# A minibinder for pseudouridine synthase, one substitution at a time

The target was pseudouridine synthase from the Terrabacteria group.

Target sequence: MRLQKYMAQCGVASRRKSEEMIAAGRVCVNGEAVLTPGLQVDPEADTVTVDGKTIAEDKKIYVLLNKPKGVVSTSADRHADQTVMDLLPIKERLFTVGRLDKDTEGLLILTNDGDLTFRLTHPSHEFNKIYEGLVKGIPSAGELRLFAEGVQIEDDDHTLHTTAPASVQVLKTYRSTALLEMTIHEGRKRQIRKMCAAIGHPVIHLKRTAIGSITLKGLKAGEWRYLTEEEIRYLRGEKDD

Starting binder sequence: MTPWQEVHGMTRAELRRRFRELLALPDPTEREVKVASLIVGKMLLDGEPSAEDEALISAGLDYIEEWEARERRRRGRR

Computed backbone of the complex, before any changes:
């Protein structure tokens, strides 16, 4: 890899600016000053310093967490409350891909891969999100149809939206409650809860069980694992079956 | 300790034992009902419930609904 490209990938400067820094004698490779741009470096074997500070590309980390209830999903939250990062033995700063509410449990992806995060939050690359929810009452066929066709919900700024078509089915019923499986293509804040309330059947318990083909199989609440390479490739470009 | 923290750390056997204790209370507190509700959620959503678990879930949901009805009567009636 060319030295100025490596410097850009480490976030030091643009390639052009990095070339200027090299020519100015600010860059050392393995303790020796380099004045010629285009020197080949091996990120695994060579030590590069800029103004005496060692630079390195961040190791990419991909985590699947089964988030328990009562844990806040944002890594930027400055509150004293327990966050999802508190459940991980990982020192590197990670960001969540999407969010789960404090009172919602289930599948949450965390990574320091900014390109992947940007791709996954772009509307043109949304995966299906699958939830199981215990709701009050037993929805009628008409109410399930309203859920599936789209319901009007209100964002925090009081803007009204009609939700995109969704899937819903009843997994089981009790005397005055029902367990639903719900699939949505979008992820507006508290969307499932707002949709269920709008059809008259507020959520009691909610869990995200899948994002696309990625599931919690084998993970209990509070447990975590690394994503497999297969899952990472899927998220990057294999979202269609 | 919050109700969420109490329930999160329990094994399935601990959940069953605690749930049976709660369902035996004739006049539970609001906190005790919250714990019962969270146990329902965990037994139902965190792993596949056994036949024993399903029976407890069904009984627990009835118990919680009856408590909620009593609370509505106490607060909304003379």
């Amino acid at each position: 890899m060319r030295l100025q490209k490596y410097m850009a990938q480490c976030g030091v400067a643009s390639r052009r600016k990095s070339e200027e820094m090299i020519a100015a004698g600010r860059v050392c490779v393995n303790g020796e000053a380099v004045l010629t741009p285009g020197l080949q470096v091996d990120p695994e074997a060579d030590t590069v310093t800029v103004d005496g500070k060692t630079i390195a590309e961040d190791k990419k980390i991909y985590v699947l967490l089964n988030k328990p209830k009562g844990v806040v999903s944002t890594s930027a939250d400055r509150h004293a409350d327990q966050t999802v990062m508190d459940l991980l033995p990982i020192k590197e700063r990670l960001f969540t891909v999407g969010r789960l509410d404090k009172d919602t449990e289930g599948l949450l992806i965390l990574t320091n891969d900014g390109d992947l995060t940007f791709r996954l939050t772009h509307p043109s690359h949304e995966f299906n999100k699958i939830y199981e929810g215990l709701v009050k009452g037993i929805p009628s066929a008409g109410e399930l149809r309203l859920f599936a066709e789209g319901v009007q919900i209100e964002d925090d700024d009081h803007t009204l939206h009609t939700t995109a078509p969704a899937s819903v089915q009843v997994l089981k019923t009790y005397r005055s409650t029902a367990l639903l499986e719900m699939t949505i293509h979008e992820g507006r804040k508290r969307q499932i809860r707002k949709m269920c309330a709008a059809i008259g059947h507020p959520v009691i318990h909610l869990k995200r069980t899948a994002i696309g083909s990625i599931t919690l199989k084998g993970l209990k609440a509070g447990e975590w694992r690394y994503l497999t390479e297969e899952e990472i490739r899927y998220l990057r470009g294999e979202k269609d079956d | 300790m919050t109700p969420w923290q109490e329930v999160h750390g329990m094994t399935r056997a601990e959940l069953r034992r605690r749930f049976r204790e709660l369902l035996a209370l004739p006049d539970p507190t609001e906190r005790e009902v919250k714990v019962a509700s969270l146990i329902v959620g965990k037994m139902l959503l965190d792993g596949e419930p056994s036949a024993e678990d399903e029976a407890l879930i069904s009984a627990g949901l009835d118990y919680i609904e009856e408590w909620e009805a009593r609370e509505r009567r106490r607060r909304g009636r003379r």

All structures and effects on binding described here were computed, and none has been tested by experiment.

## E54S

The first design replaced E54, on the binder's fourth helix, with serine. In the starting binder, which served as the first incumbent, this glutamate lay against target K172, formed a salt bridge with it and made a hydrogen bond to target Y174. E54S was predicted to weaken binding greatly, and E54 stayed.

The serine only grazed K172, and a hydrogen bond elsewhere, from binder D46 to the backbone of target A221, also disappeared. Serine can form hydrogen bonds, but it probably lacked the reach and charge needed here.

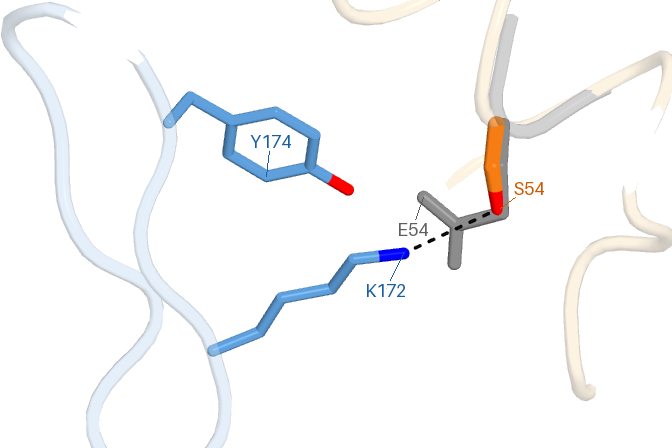
E54S beside target K172 and Y174, with the old side chain in gray, the new one in orange and target residues in blue. Dashes in these pictures mark polar contacts in a single prediction; the text goes by what most predictions agree on, which may be fewer bonds.

## E68L

Farther along the same helix, binder E68 formed a salt bridge with target K136. According to the model, changing it to leucine likely diminished binding by a wide margin, so the incumbent stood.

The variant could not be placed reliably on the target, which left its contacts unknown. A reasonable inference was that a hydrocarbon side chain made a poor replacement for the lysine's charged partner.

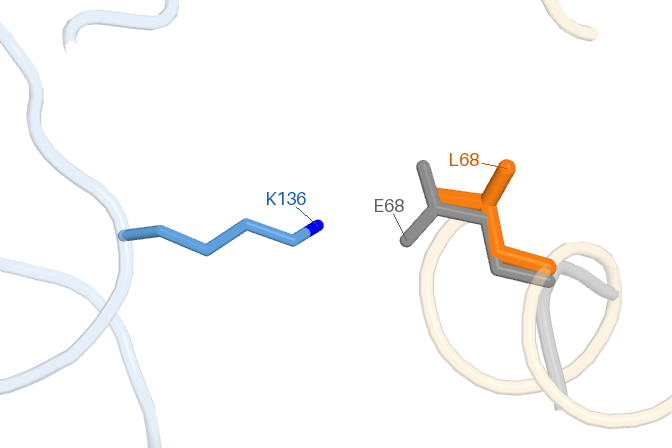
E68L near target K136, with the variant overlaid on the incumbent's pose.

## I57V

Binder I57, also on helix 4, rested against target Y174. When valine was introduced there, predicted binding declined sharply, and isoleucine was retained.

Again the model settled on no dependable arrangement. Valine keeps isoleucine's branched shape but is one carbon shorter, so the result suggested that packing against the tyrosine depended on that extra reach.

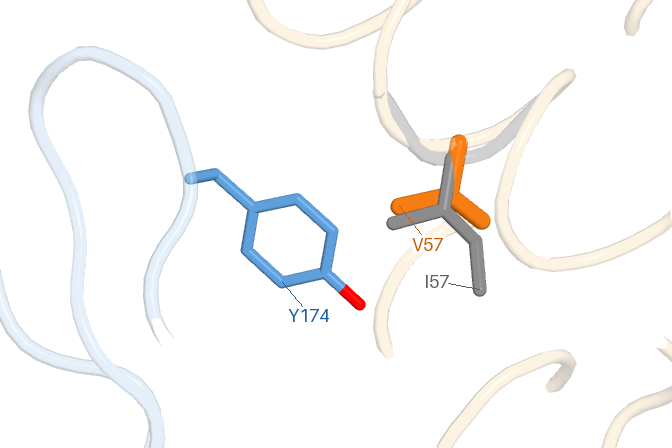
I57V superimposed on the incumbent's pose, next to target Y174.

## W4Y

On helix 1, binder W4 touched target K69, G70, K102 and D103. With tyrosine in its place, computed affinity went up, and this design became the incumbent.

Y4 kept the contacts with K69 and G70 while giving up those with K102 and D103. Touching more residues was therefore no guarantee of a better prediction. A smaller, more polar side chain may have suited this charged patch better than the bulky indole.

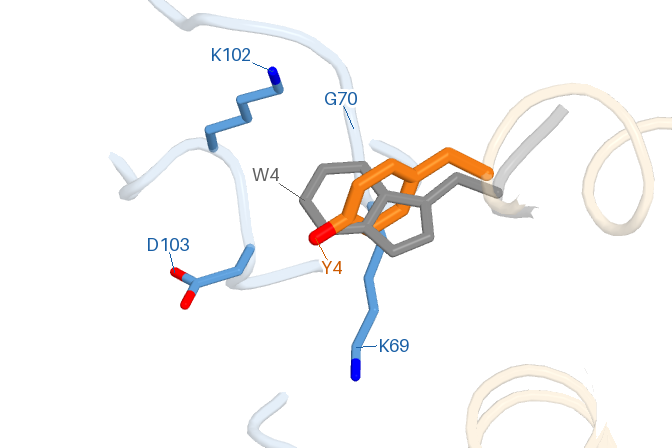
W4Y with target K69, G70, K102 and D103.

## M43L

The next design put leucine in place of binder M43, a helix 3 residue with no consistent target contact. M43L improved predicted binding and was carried forward alongside W4Y.

Leucine made no consistent contact either, so the interface did not explain the gain. It might have steadied the binder's own fold, since leucine favors helices and is less flexible than methionine.

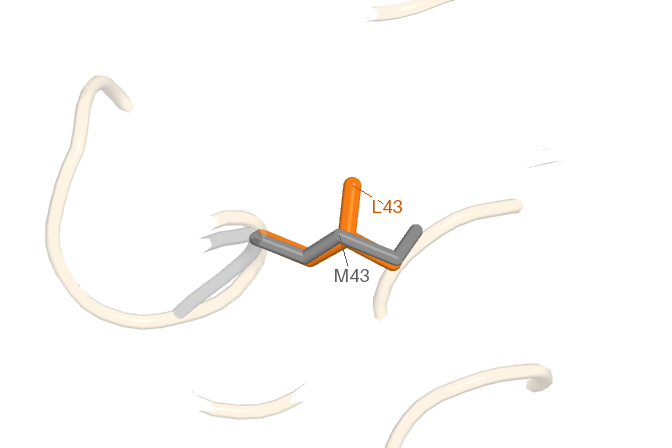
M43L, with no target residue near enough to draw.

## S37I

Binder S37, on helix 3, was hydrogen-bonded to target H205 through both its backbone and its side chain. The model indicated that isoleucine here likely diminished binding, and the substitution was set aside.

I37 preserved the backbone bond, and binder G41 gained a backbone bond to H205, but the side-chain bond was gone. The new bond apparently did not make up for exchanging a small hydroxyl for a bulky nonpolar group.

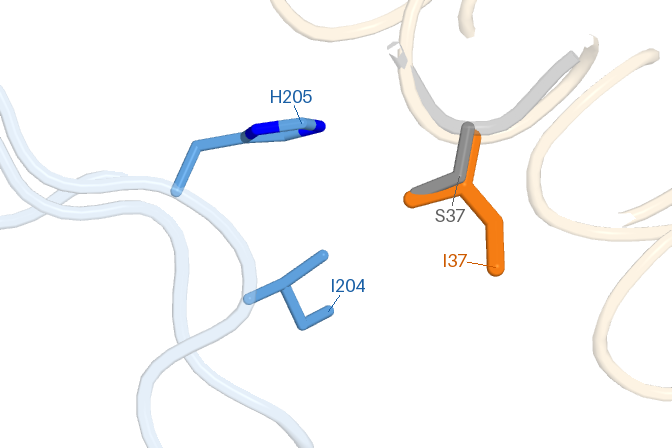
S37I beside target I204 and H205.

## L45M

At the end of helix 3, binder L45 lay against target H205 and K207, and its backbone made a hydrogen bond to K207. When L45M was introduced into the incumbent, modelled binding held steady. Leucine stayed.

Methionine maintained those interactions and also reached target E132 and L206. The site seemed to accept another hydrophobic side chain, with the added contact perhaps offset by the cost of ordering a more flexible one.

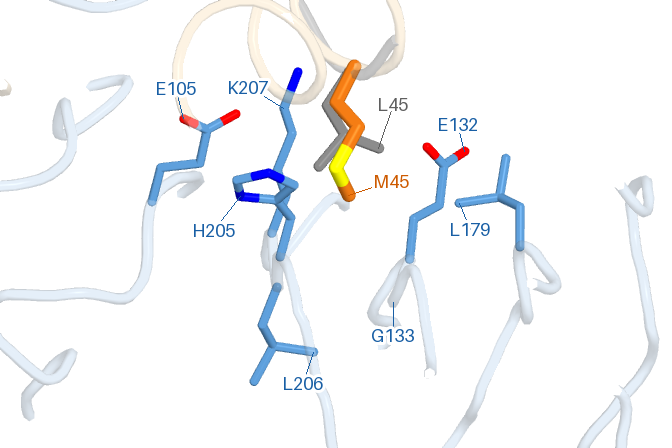
L45M among target residues including E132, H205, L206 and K207.

## Y4F

This design removed the hydroxyl from binder Y4, which contacted target K69 and G70. Under Y4F, predicted affinity went down, so the incumbent kept its tyrosine.

Phenylalanine touched the same residues, and the contacts alone offered no explanation. Because the two side chains differ only by that hydroxyl, the comparison suggested that polarity was useful at this position.

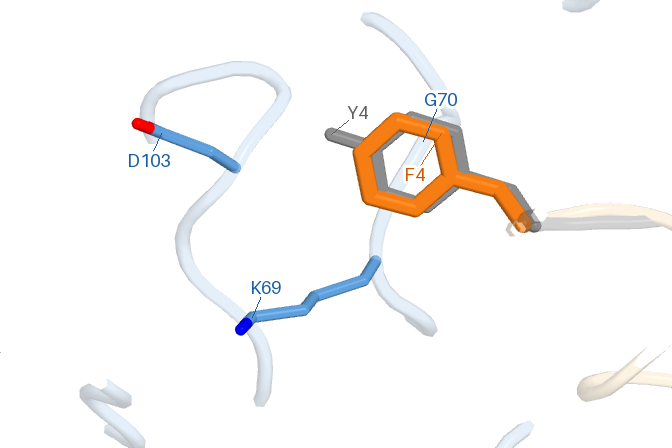
Y4F with target K69, G70 and D103.

## L45E

Binder L45, the leucine against target H205 and K207, was next changed to glutamate. L45E was predicted to weaken binding severely and was not kept.

No trustworthy binding pose emerged. Although K207 might have looked like a partner for an acid, target E132 was also nearby. Repulsion from E132, or the cost of partly burying a charge, could explain why glutamate fared so much worse than methionine.

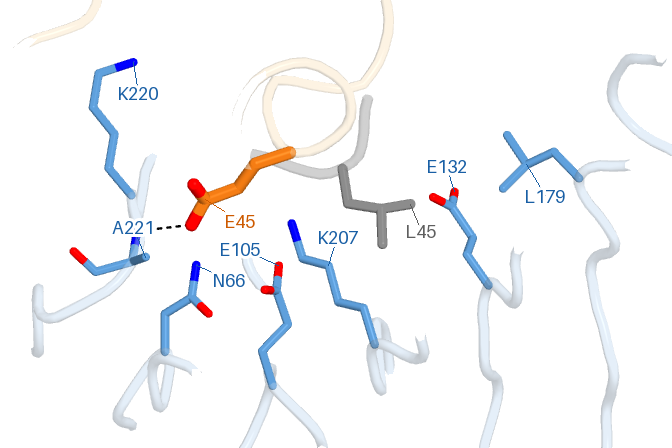
L45E with surrounding target residues including E105, E132, L179 and K207.

## D53E

Binder D53, on helix 4, had no persistent contact with the target. Judging from the model, lengthening it to glutamate likely had no effect on binding, and the incumbent was unchanged.

E53 found no lasting partner either. Keeping the same charge at a position outside the interface presumably changed little, even immediately beside the sensitive binder residue E54.

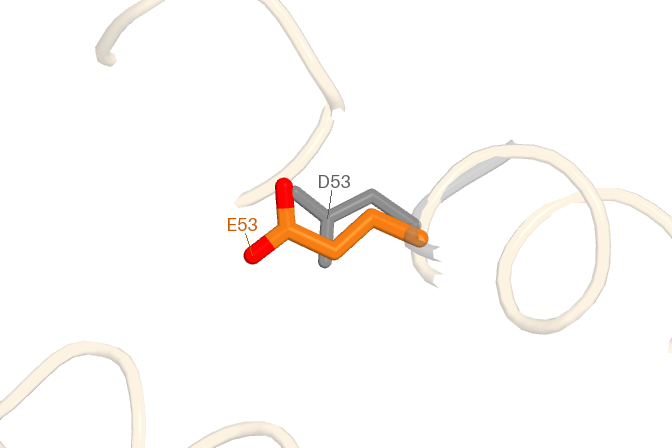
D53E, with no target residue within drawing distance.

## G41V

Binder G41, on helix 3, only brushed target H205. When valine was introduced at this position, computed binding declined steeply, and glycine remained.

V41 pressed against H205, and contacts shifted across the interface. Binder Y4, L44 and L45 gained contacts with target P68, Y174 and L179, respectively. Meanwhile, binder Y4 lost target G70, binder H8 lost target P68, and binder S37 lost its backbone hydrogen bond to H205. Glycine probably left room for the histidine, whereas a branched side chain pushed the binder into a less favorable fit.

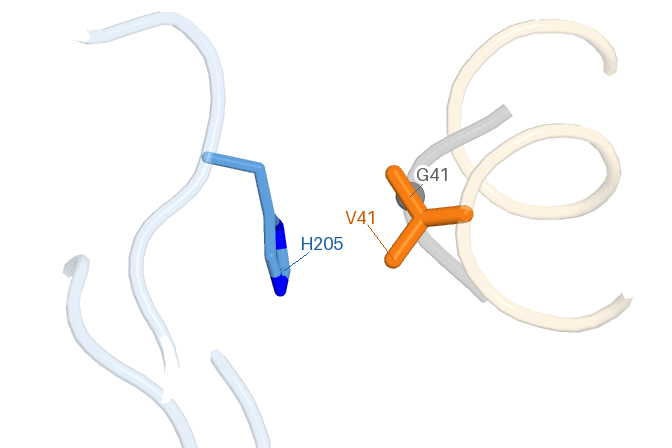
G41V next to target H205.

## D46K

In the loop after helix 3, binder D46 nestled against target K220 and A221 and made a hydrogen bond to the A221 backbone. Under the charge reversal D46K, expected affinity went far down. Aspartate was retained.

The variant's placement was too uncertain to assign contacts. Lysine's side chain cannot accept a backbone hydrogen bond as aspartate's can, and its positive charge may have been repelled by target K207 and K220.

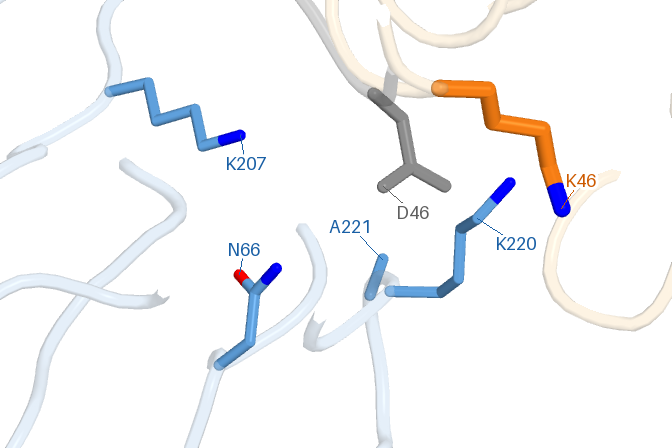
D46K overlaid on the incumbent's pose, with target N66, K207, K220 and A221.

## Y4E

This design exchanged binder Y4, still resting on target K69 and G70, for glutamate. Y4E improved binding in the model, giving a new incumbent that carried E4 and L43.

E4 contacted the same target residues, and binder L38 gained a contact with K69. An aromatic ring was evidently dispensable. Attraction to K69 may have helped, although no salt bridge was seen. A preference for polarity fitted the whole series at this position, with glutamate ahead of tyrosine and tyrosine ahead of both tryptophan and phenylalanine.

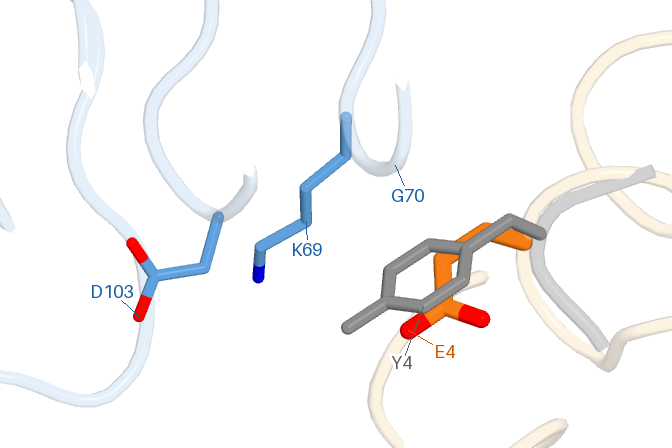
Y4E with target K69, G70 and D103.

## G9A

Binder G9, on helix 1, made no regular contact with the target. The model suggested that alanine here likely had no effect on binding, so G9A was not adopted.

A9 also stayed clear of the target, although neighboring binder H8 gained a contact with target A221. There seemed to be room for a methyl group, but no clear benefit from it.

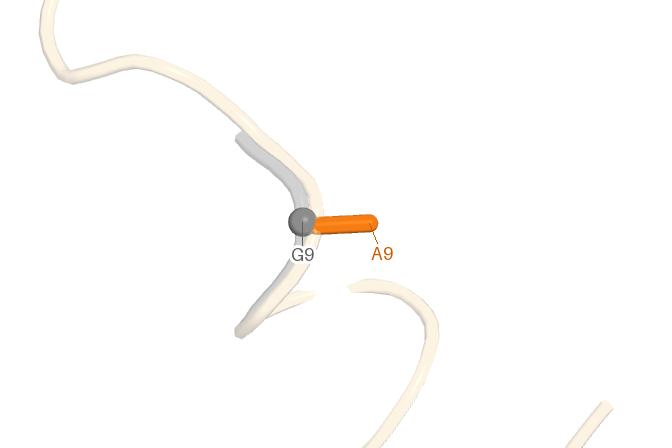
G9A, with no target residue close enough to show.

## F19L

On helix 2, binder F19 had no stable partner on the target. When F19L was introduced into the incumbent, predicted binding held about steady, and phenylalanine stayed.

L19 likewise sat outside the interface. The contact between binder L38 and target K69 disappeared without an evident penalty, which argued against that contact being the main source of the gain from Y4E.

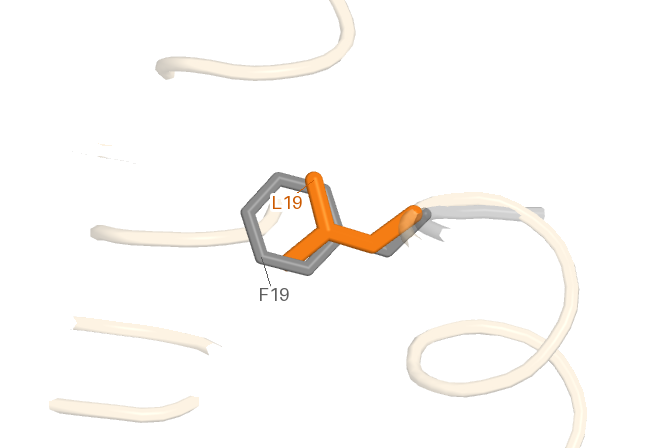
F19L, with no target residue in drawing range.

## R77G

Binder R77, near the C-terminal end of helix 4, made no sustained target contact. With glycine in its place, computed affinity was essentially unchanged, and the incumbent stood.

G77 did not engage the target, and binder L38 again lost its contact with target K69. Glycine tends to loosen helices, but this probably mattered little so close to the end of the chain.

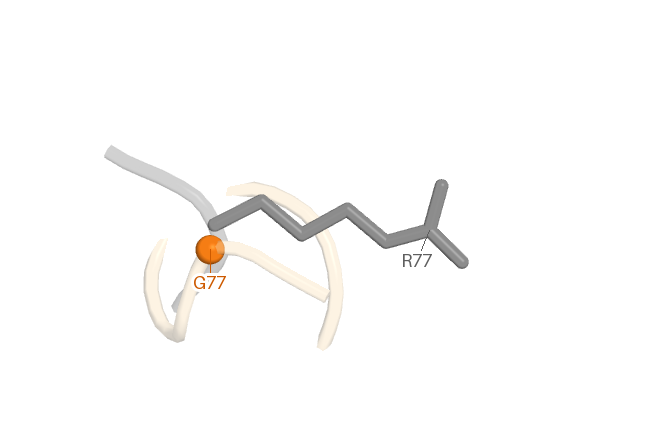
R77G, with no target residue near enough to appear.

## The best design and what the target favored

The best design overall was W4E/M43L relative to the starting sequence. It was predicted to bind far better than the start, and its interface was modelled with confidence.

Final binder sequence: MTPEQEVHGMTRAELRRRFRELLALPDPTEREVKVASLIVGKLLLDGEPSAEDEALISAGLDYIEEWEARERRRRGRR

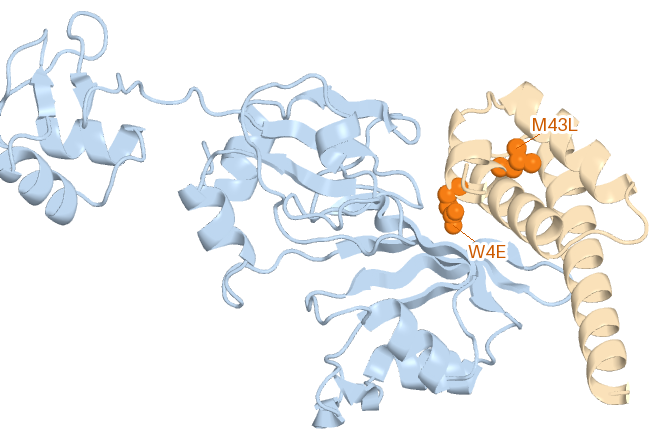
The final complex, with the target in pale blue, the binder in pale orange and the W4E/M43L side chains as orange spheres.

The predictions favored acidic binder residues facing the target's lysines: E54 at K172, D46 beside K220 and the A221 backbone, and E4 near K69. Binder D62 and E65 formed salt bridges with target R175, though neither was varied. Glutamate was also strongly preferred to leucine at binder position 68, but its bridge to target K136 was not among the final contacts, leaving the reason uncertain.

Alongside these charges, the model favored closely fitted hydrophobic side chains, with binder I57 against target Y174 and leucine or methionine at binder position 45 against target H205 and K207. Binder H8, L44 and L61 supplied further packing that no substitution tested. Around target H205, small residues were preferred, namely a hydrogen-bonding serine at binder position 37 and glycine at 41. Away from direct contact, only leucine at binder position 43 brought a predicted gain.

The changes to avoid, according to these predictions, were removing or reversing the binder's interface acids, shortening I57, placing an acid at position 45, adding branched bulk at 37 or 41, and using a largely nonpolar aromatic at position 4.